Q: The surface in question is a largely helical face of a DUF721 domain-containing protein from a Bacteroidota bacterium, and the binder covering it is a nanobody.

The target sequence is MKKGNQKTLGDAIEEYLKAFRLDGKLAETRAISSWEKLMGPAISKHTKSIYIKNKTLYISFDSAVLRKELSFAKDKIKSMLNKEAGIEVITEVFLS

The starting nanobody is EVQLVESGGGLVQAGGSLRLSCVASGINISSSILAWYRQPPGNERDWVATILPRSTYYADSVKGRFTVSRDNAKNTLYLQMNSLEPEDTATYYCWDFYYDIWGQGTLVTVSS

Computed backbone of the complex, before any changes:
């Protein structure tokens, strides 16, 4: 840290936390963008929304049959998307 | 331990039909999520179809011409390909979602 504008310890910690948060958001984006690749376009077209909040993956579908069938694969979905993210961005999966 | 082995590829005339097989071992296909992919010469793998225990999904380019089915007694996944076109020429692979494994592929060549 430098200058007549020297950063305090608090400033340095805040900058580190912002960088860490951005890296986590990029990893979340990689996980979400891999969904179509992993499941194929037709299944992803039945996906109404997909996002991560507080390490929970939320996926909604326009097909109750698809939602029910994928509910048995929640752990595998989590595992595959975390692998694509490179770090653990998902600890729970919620299908609606 | 877990293996997928594709067979049934070959040379076929445009407009013809061919049935591919994917024999699975080490998994029970009746409860599996399985898919067919194909890799045209010099191109990336393309998704063809996915079968779940109670539903099946197809790429738009093959919908109405290709049908996926399974024979639980033989632990075998089938791809029935009808009205084949030269654009269907590719190496066809089956893939298991749960184990993330691929078969070795079977070549289909459609001549005009």
């Amino acid at each position: 840290m430098k200058k007549g504008n020297q950063k305090t310890l608090g400033d340095a910690i805040e900058e580190y936390l912002k960088a860490f948060r951005l890296d986590g958001k990029l990893a979340e984006t990689r996980a979400i963008s891999s969904w179509e690749k992993l499941m194929g376009p037709a299944i992803s077209k039945h996906t109404k929304s997909i996002y991560i909040k507080n390490k929970t993956l939320y996926i909604s579908f326009d097909s109750a049959v698809l939602r029910k069938e994928l509910s048995f694969a929640k752990d595998k979905i989590k595992s595959m998307l975390n692998k694509e993210a490179g770090i653990e961005v998902i600890t729970e999966v919620f299908l609606s | 331990e877990v293996q997928l082995v594709e067979s049934g590829g070959g040379l076929v005339q445009a407009g013809g039909s061919l049935r591919l097989s994917c024999v699975a071992s080490g998994i029970n296909i009746s409860s599996s999520i399985l898919a067919w992919y194909r890799q045209p010469p010099g191109n990336e793998r393309d998704w063809v179809a996915t079968i779940l225990p109670r539903s099946t999904y197809y790429a738009d380019s093959v919908k109405g011409r290709f049908t996926v089915s399974r024979d639980n007694a033989k632990n075998t996944l089938y791809l029935q390909m009808n009205s084949l076109e030269p654009e269907d020429t590719a190496t066809y692979y089956c893939w298991d979602f749960y184990y993330d494994i691929w078969g070795q592929g079977t070549l289909v060549t459609v001549s005009s």

Numbering runs sequentially along each chain, not by an antibody scheme. What holds the pair together?

A: All structures and outcomes here are computed, not measured. The nanobody's CDR2 loop lies against the target's Ala42, Ile43, His46, Leu66, Glu69 and Leu70, while CDR3 meets the target's Met39, Lys76, Ile77, Met80 and Lys83. Each round alters the best nanobody so far, called the parent.

Q: Would aspartate in place of Leu52 and methionine in place of Pro53 disrupt binding?

A: Yes, severely, by prediction. In CDR2, Leu52 rests on the target's Glu69 and Leu70, while Pro53 only grazes Glu69. The variant has no reliable pose. A carboxylate near Glu69 may be repelled, or losing proline may loosen the loop.

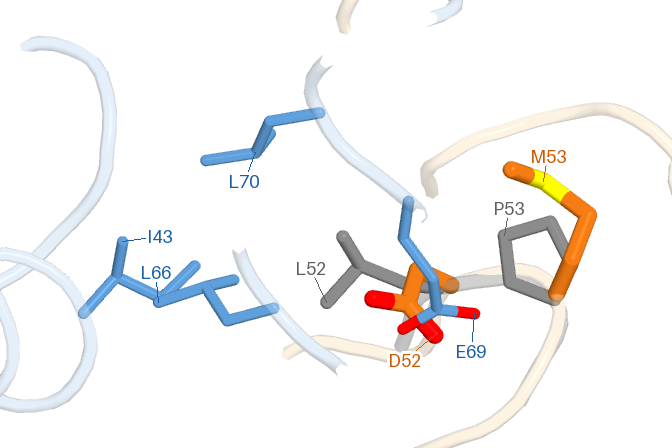
Aspartate 52 and methionine 53 laid onto the parent's pose near the target's Glu69 and Leu70, with old side chains gray, new ones orange and target residues blue. These views use one predicted model apiece and draw its polar contacts as dashes; some don't hold up in repeat predictions, and the text doesn't count them.

Q: Do leucine in place of Ser55 and serine in place of Phe97 favour binding or disfavour it?

A: They strongly favour it in the prediction, making this the parent. In CDR2, position 55 trades a hydrogen bond to the target's Glu69 for packing on Val65, Leu66 and Glu69, plausibly burying more nonpolar surface. In CDR3, position 97 gives up the target's Met39, Lys76, Ile77 and Met80 and hydrogen-bonds to the backbone of Leu38. The pose shifts, bringing the nanobody's Tyr98 onto Met80 and its Arg54 into a salt bridge with Glu69. Neither substitution can take sole credit.

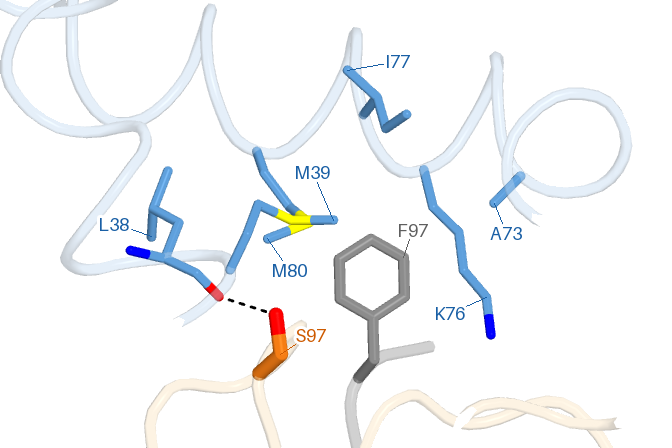
Serine in place of Phe97, with the target's Leu38, Met39 and Met80.

Q: Verdict on tyrosine in place of Thr50 and phenylalanine in place of Tyr57?

A: Predicted to be very detrimental. In the parent's CDR2, Thr50 makes no consistent contact, and Tyr57 leans on the target's Ala42 and His46. No dependable pose emerges, so crowding at 50 and the missing hydroxyl at 57 are only possible causes.

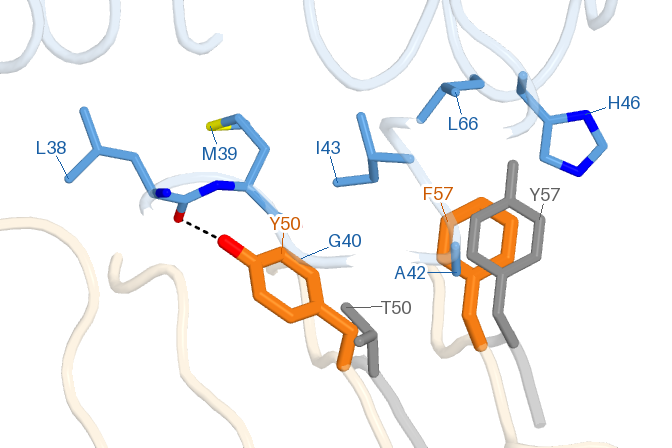
Tyrosine 50 and phenylalanine 57, with the target's Ala42, Ile43 and His46.

Q: Claim: lysine in place of Ser31 and phenylalanine in place of Leu55 make a better binder than the parent. Agree or disagree?

A: Disagree; it is expected to bind far worse. In CDR1, position 31 goes from brushing the target's Lys76 to a backbone hydrogen bond with it. Phe55, however, keeps only the target's Glu69, losing Val65 and Leu66, and Ser97 loses its bond to the target's Leu38. The ring may fit poorly where leucine nestled.

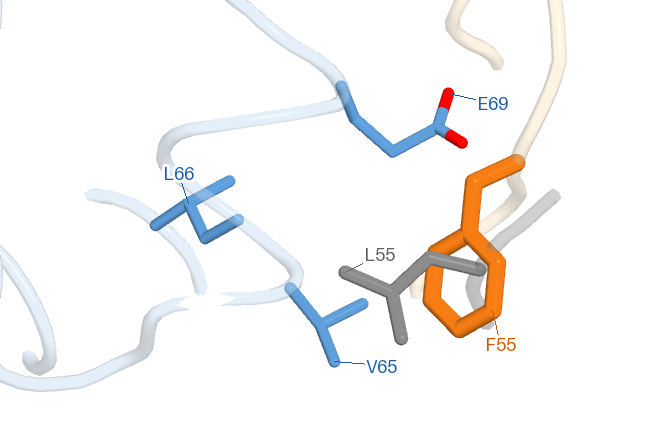
Phenylalanine in place of Leu55, with the target's Val65, Leu66 and Glu69.

Q: I need a binder at least as good as the parent. Do methionine in place of Leu55 and asparagine in place of Tyr57 clear that bar?

A: No, the prediction falls far short. The variant cannot be placed with confidence. Both substitutions remove established packing, on the target's Val65 and Leu66 and on its Ala42 and His46, which flexible methionine and small, polar asparagine may not reproduce.

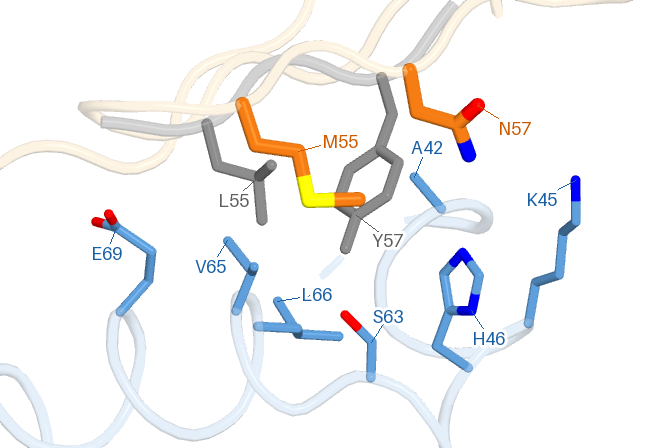
Methionine 55 and asparagine 57, with the target's Ala42, His46, Val65 and Leu66.

Q: Tighter or looser binding with aspartate in place of Tyr98?

A: Much looser, as modelled. This CDR3 tyrosine lies on the target's Lys76 and Met80. Aspartate forms a salt bridge with Lys76 but leaves Met80, and the nanobody's Asp100 ends up near the target's like-charged Glu84. An exposed ion pair apparently cannot replace the ring's packing.

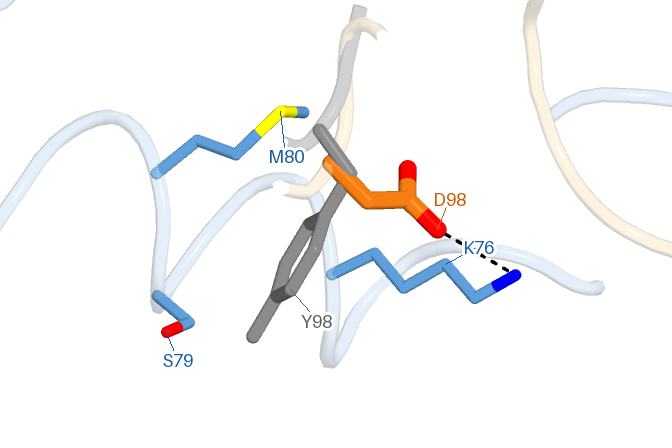
Aspartate in place of Tyr98, with the target's Lys76 and Met80.

Q: Would asparagine in place of Trp95 and methionine in place of Ser97 disrupt binding?

A: Yes, heavy disruption is predicted. In CDR3, Trp95 covers the target's Leu38 and Met39, whereas asparagine makes no lasting contact. Met97 reaches those two residues but forfeits serine's hydrogen bond, and Tyr98 comes off the target's Met80. The new packing seems not to repay these losses.

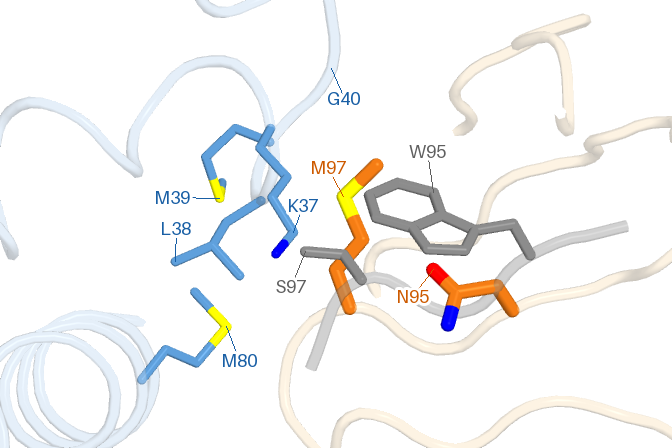
Asparagine 95 and methionine 97, with the target's Leu38, Met39 and Met80.

Q: Do serine in place of Leu55 and leucine in place of Ser97 favour binding or disfavour it?

A: They are computed to disfavour it greatly, and no credible pose remains. Serine is probably too small to cover the target's Val65 and Leu66, and leucine has no hydroxyl for the target's Leu38 backbone. This round cannot separate the two effects.

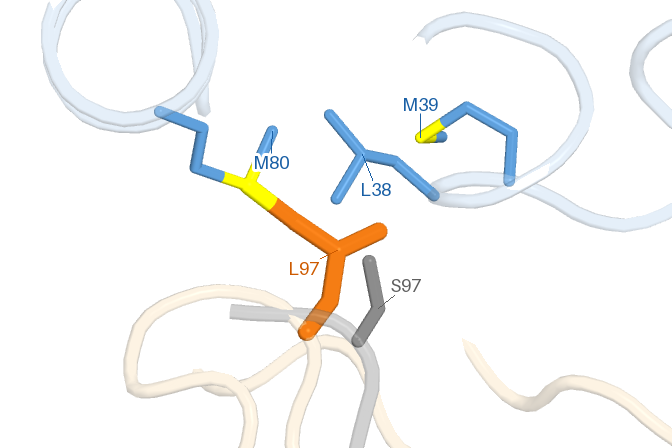
Leucine in place of Ser97, with the target's Leu38, Met39 and Met80.

Q: Verdict on glutamate in place of Ser31 and phenylalanine in place of Arg54?

A: Detrimental, the prediction says. Glu31 gains a backbone hydrogen bond with the target's Lys76. In CDR2, Phe54 retains arginine's packing and backbone bond to the target's Glu69, but not its salt bridge. Losing the positive charge beside that glutamate may contribute.

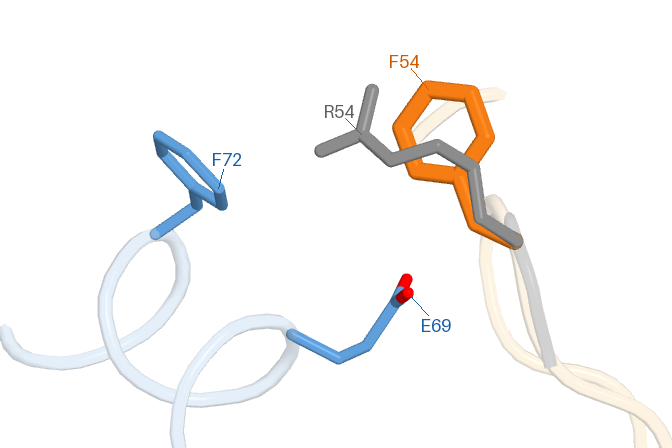
Phenylalanine in place of Arg54, with the target's Glu69 and Phe72.

Q: Claim: lysine in place of Arg54 and tryptophan in place of Tyr98 make a better binder than the parent. Agree or disagree?

A: Agree, it is predicted to bind better and becomes the parent. Lys54 keeps the charge, packing and backbone bond at the target's Glu69, though not the salt bridge. Trp98 extends tyrosine's reach from the target's Lys76 and Met80 to Met39, Ala73 and Ile77. The larger ring filling this hydrophobic patch is the likelier cause, but it is not tested alone.

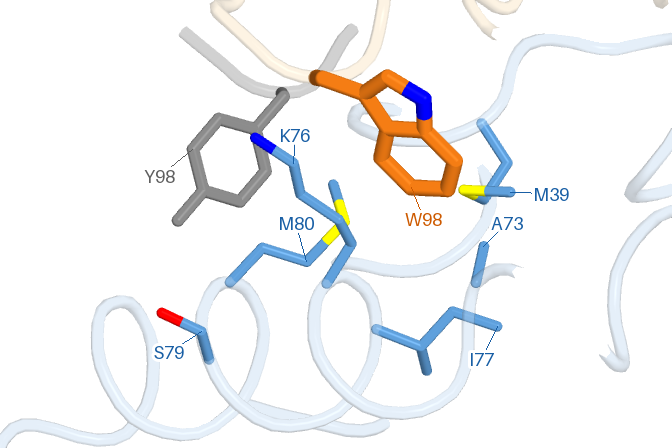
Tryptophan in place of Tyr98, with the target's Met39, Ala73, Lys76, Ile77 and Met80.

Q: Do aspartate in place of Pro53 and isoleucine in place of Tyr57 at least match the parent?

A: No, they fall well short in the model. Pro53 packs on the target's Glu69; aspartate does too, but sets like charges together, and Lys54 loses its hold there. Ile57 keeps the target's Ala42 but not His46. Repulsion and a shorter reach could both contribute.

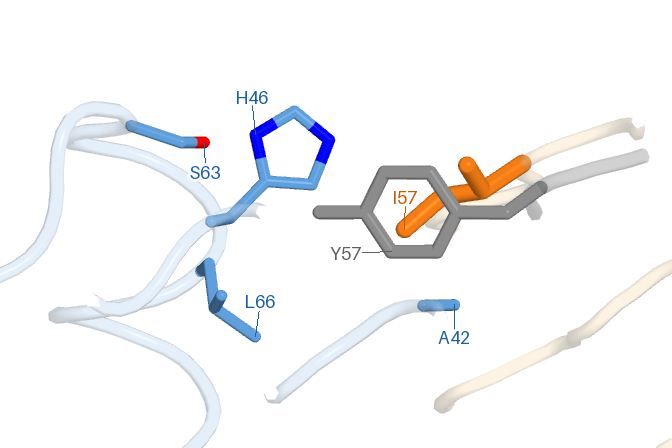
Isoleucine in place of Tyr57, with the target's Ala42 and His46.

Q: Tighter or looser with aspartate in place of Trp95 and alanine in place of Tyr99?

A: Far looser, by prediction. Trp95 spans the target's Leu38, Met39 and Gly40, while Tyr99 in CDR3 just skims its Lys76. Neither replacement holds a contact. Aspartate, like asparagine earlier, probably offers too little to this nonpolar stretch.

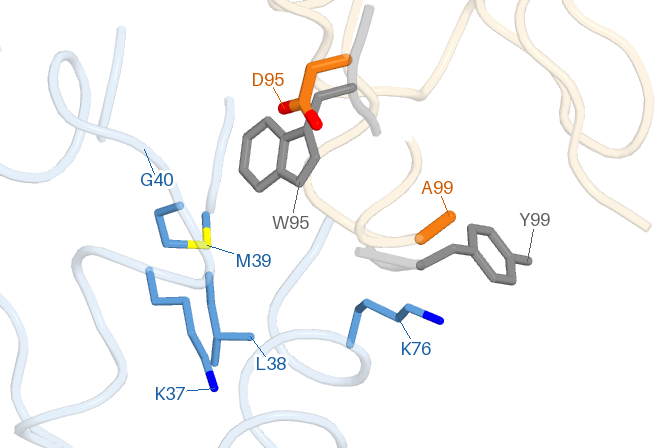
Aspartate 95 and alanine 99, with the target's Leu38, Met39, Gly40 and Lys76.

Q: Would methionine in place of Leu55 and tyrosine in place of Ser97 disrupt binding?

A: Yes, major disruption is expected, with no trustworthy pose. Leucine's fit on the target's Val65 and Leu66 is again at stake, along with serine's bond to the target's Leu38. Tyrosine may be too bulky, but the cause stays unresolved.

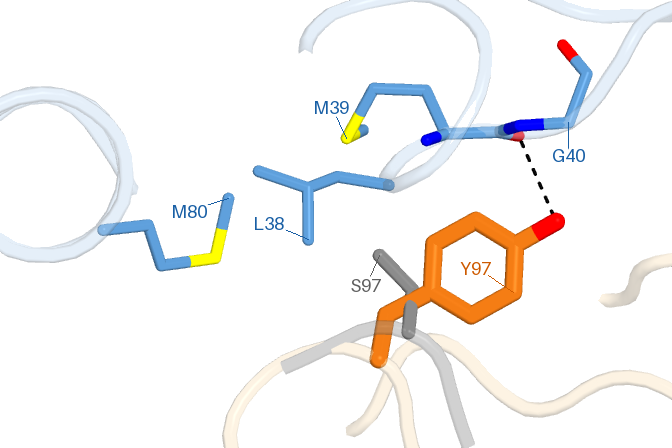
Tyrosine in place of Ser97, with the target's Leu38, Met39 and Met80.

Q: Does leucine in place of Ser97, alone, favour binding or disfavour it?

A: Neither, it seems from the prediction, so the parent stays. Leucine swaps the bond to the target's Leu38 for packing on Met39, while Trp95 loses both residues. That bond therefore looks dispensable. This also points to Ser55 in the earlier pairing with Leu97, although the parent has since changed.

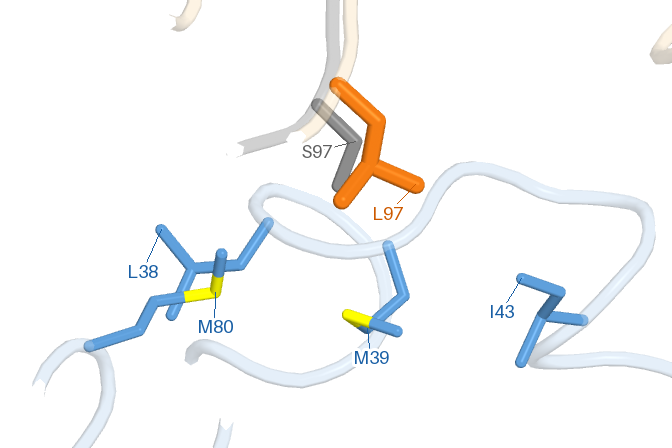
Leucine in place of Ser97, with the target's Leu38, Met39 and Ile43.

Q: Verdict on histidine in place of Trp95?

A: Predicted to be beneficial, giving a new parent. The smaller ring keeps the target's Leu38 but releases Met39 and Gly40. Tyr99 gains a hydrogen bond to the target's Lys76, although Asp100 approaches the target's Glu84. The contacts do not fully explain the gain; histidine may let CDR3 settle while retaining a foothold that asparagine and aspartate lack.

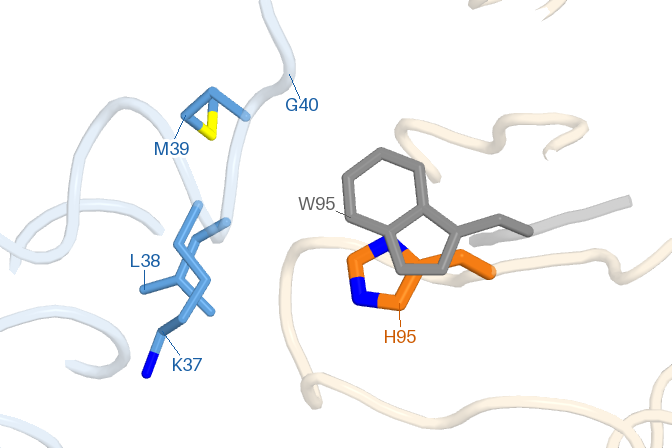
Histidine in place of Trp95, with the target's Leu38, Met39 and Gly40.

Q: Claim: lysine in place of Leu52 and aspartate in place of Tyr99 make a better binder than the parent. Agree or disagree?

A: Disagree; predicted binding is much worse. Lys52 keeps leucine's contact with the target's Ile43, adds Leu66 and forms a salt bridge with Glu69. Asp99 loses the bond to the target's Lys76 and only brushes Lys83. That loss, or the cost of burying a charge at 52, may outweigh the added contacts.

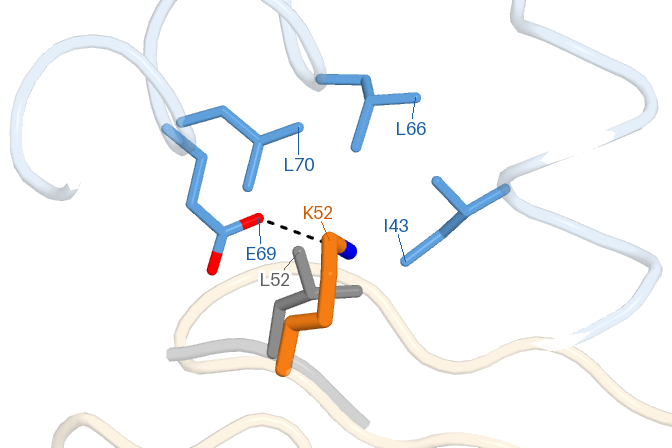
Lysine in place of Leu52, with the target's Ile43, Leu66 and Glu69.

Q: Which design is best overall?

A: The one carrying Lys54, Leu55, His95, Ser97 and Trp98. It has a confidently modelled interface and is predicted to bind far better than the start.

Its sequence is EVQLVESGGGLVQAGGSLRLSCVASGINISSSILAWYRQPPGNERDWVATILPKLTYYADSVKGRFTVSRDNAKNTLYLQMNSLEPEDTATYYCHDSWYDIWGQGTLVTVSS

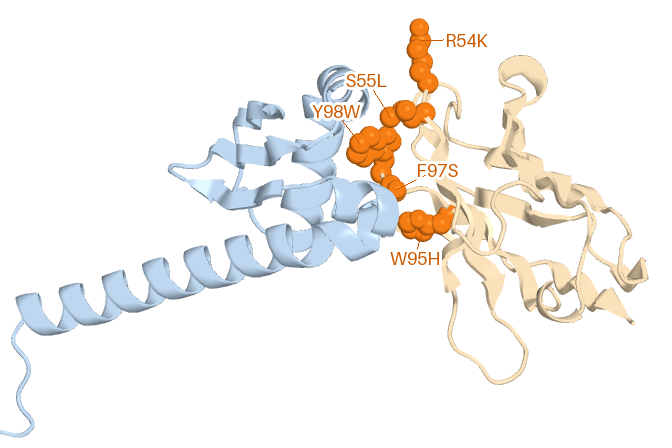
The final complex, with the target pale blue, the nanobody pale orange and side chains that differ from the start as orange spheres.

Q: What does this target want from a binder?

A: The predictions favour well-fitted nonpolar packing. They prefer a large aromatic at nanobody position 98 against the target's Met39, Ala73, Lys76, Ile77 and Met80, and leucine at 55 against its Val65 and Leu66. At 95, histidine on the target's Leu38 does best, and 97 accepts serine or leucine.

With less certainty, since these change only in pairs, they favour Leu52 on the target's Ile43, Tyr57 on its Ala42 and His46, a basic residue at 54 beside its Glu69, and Tyr99 bonding to its Lys76. They argue against acidic side chains near the target's Glu69, asparagine or aspartate at 95, and trading hydrophobic packing for a salt bridge.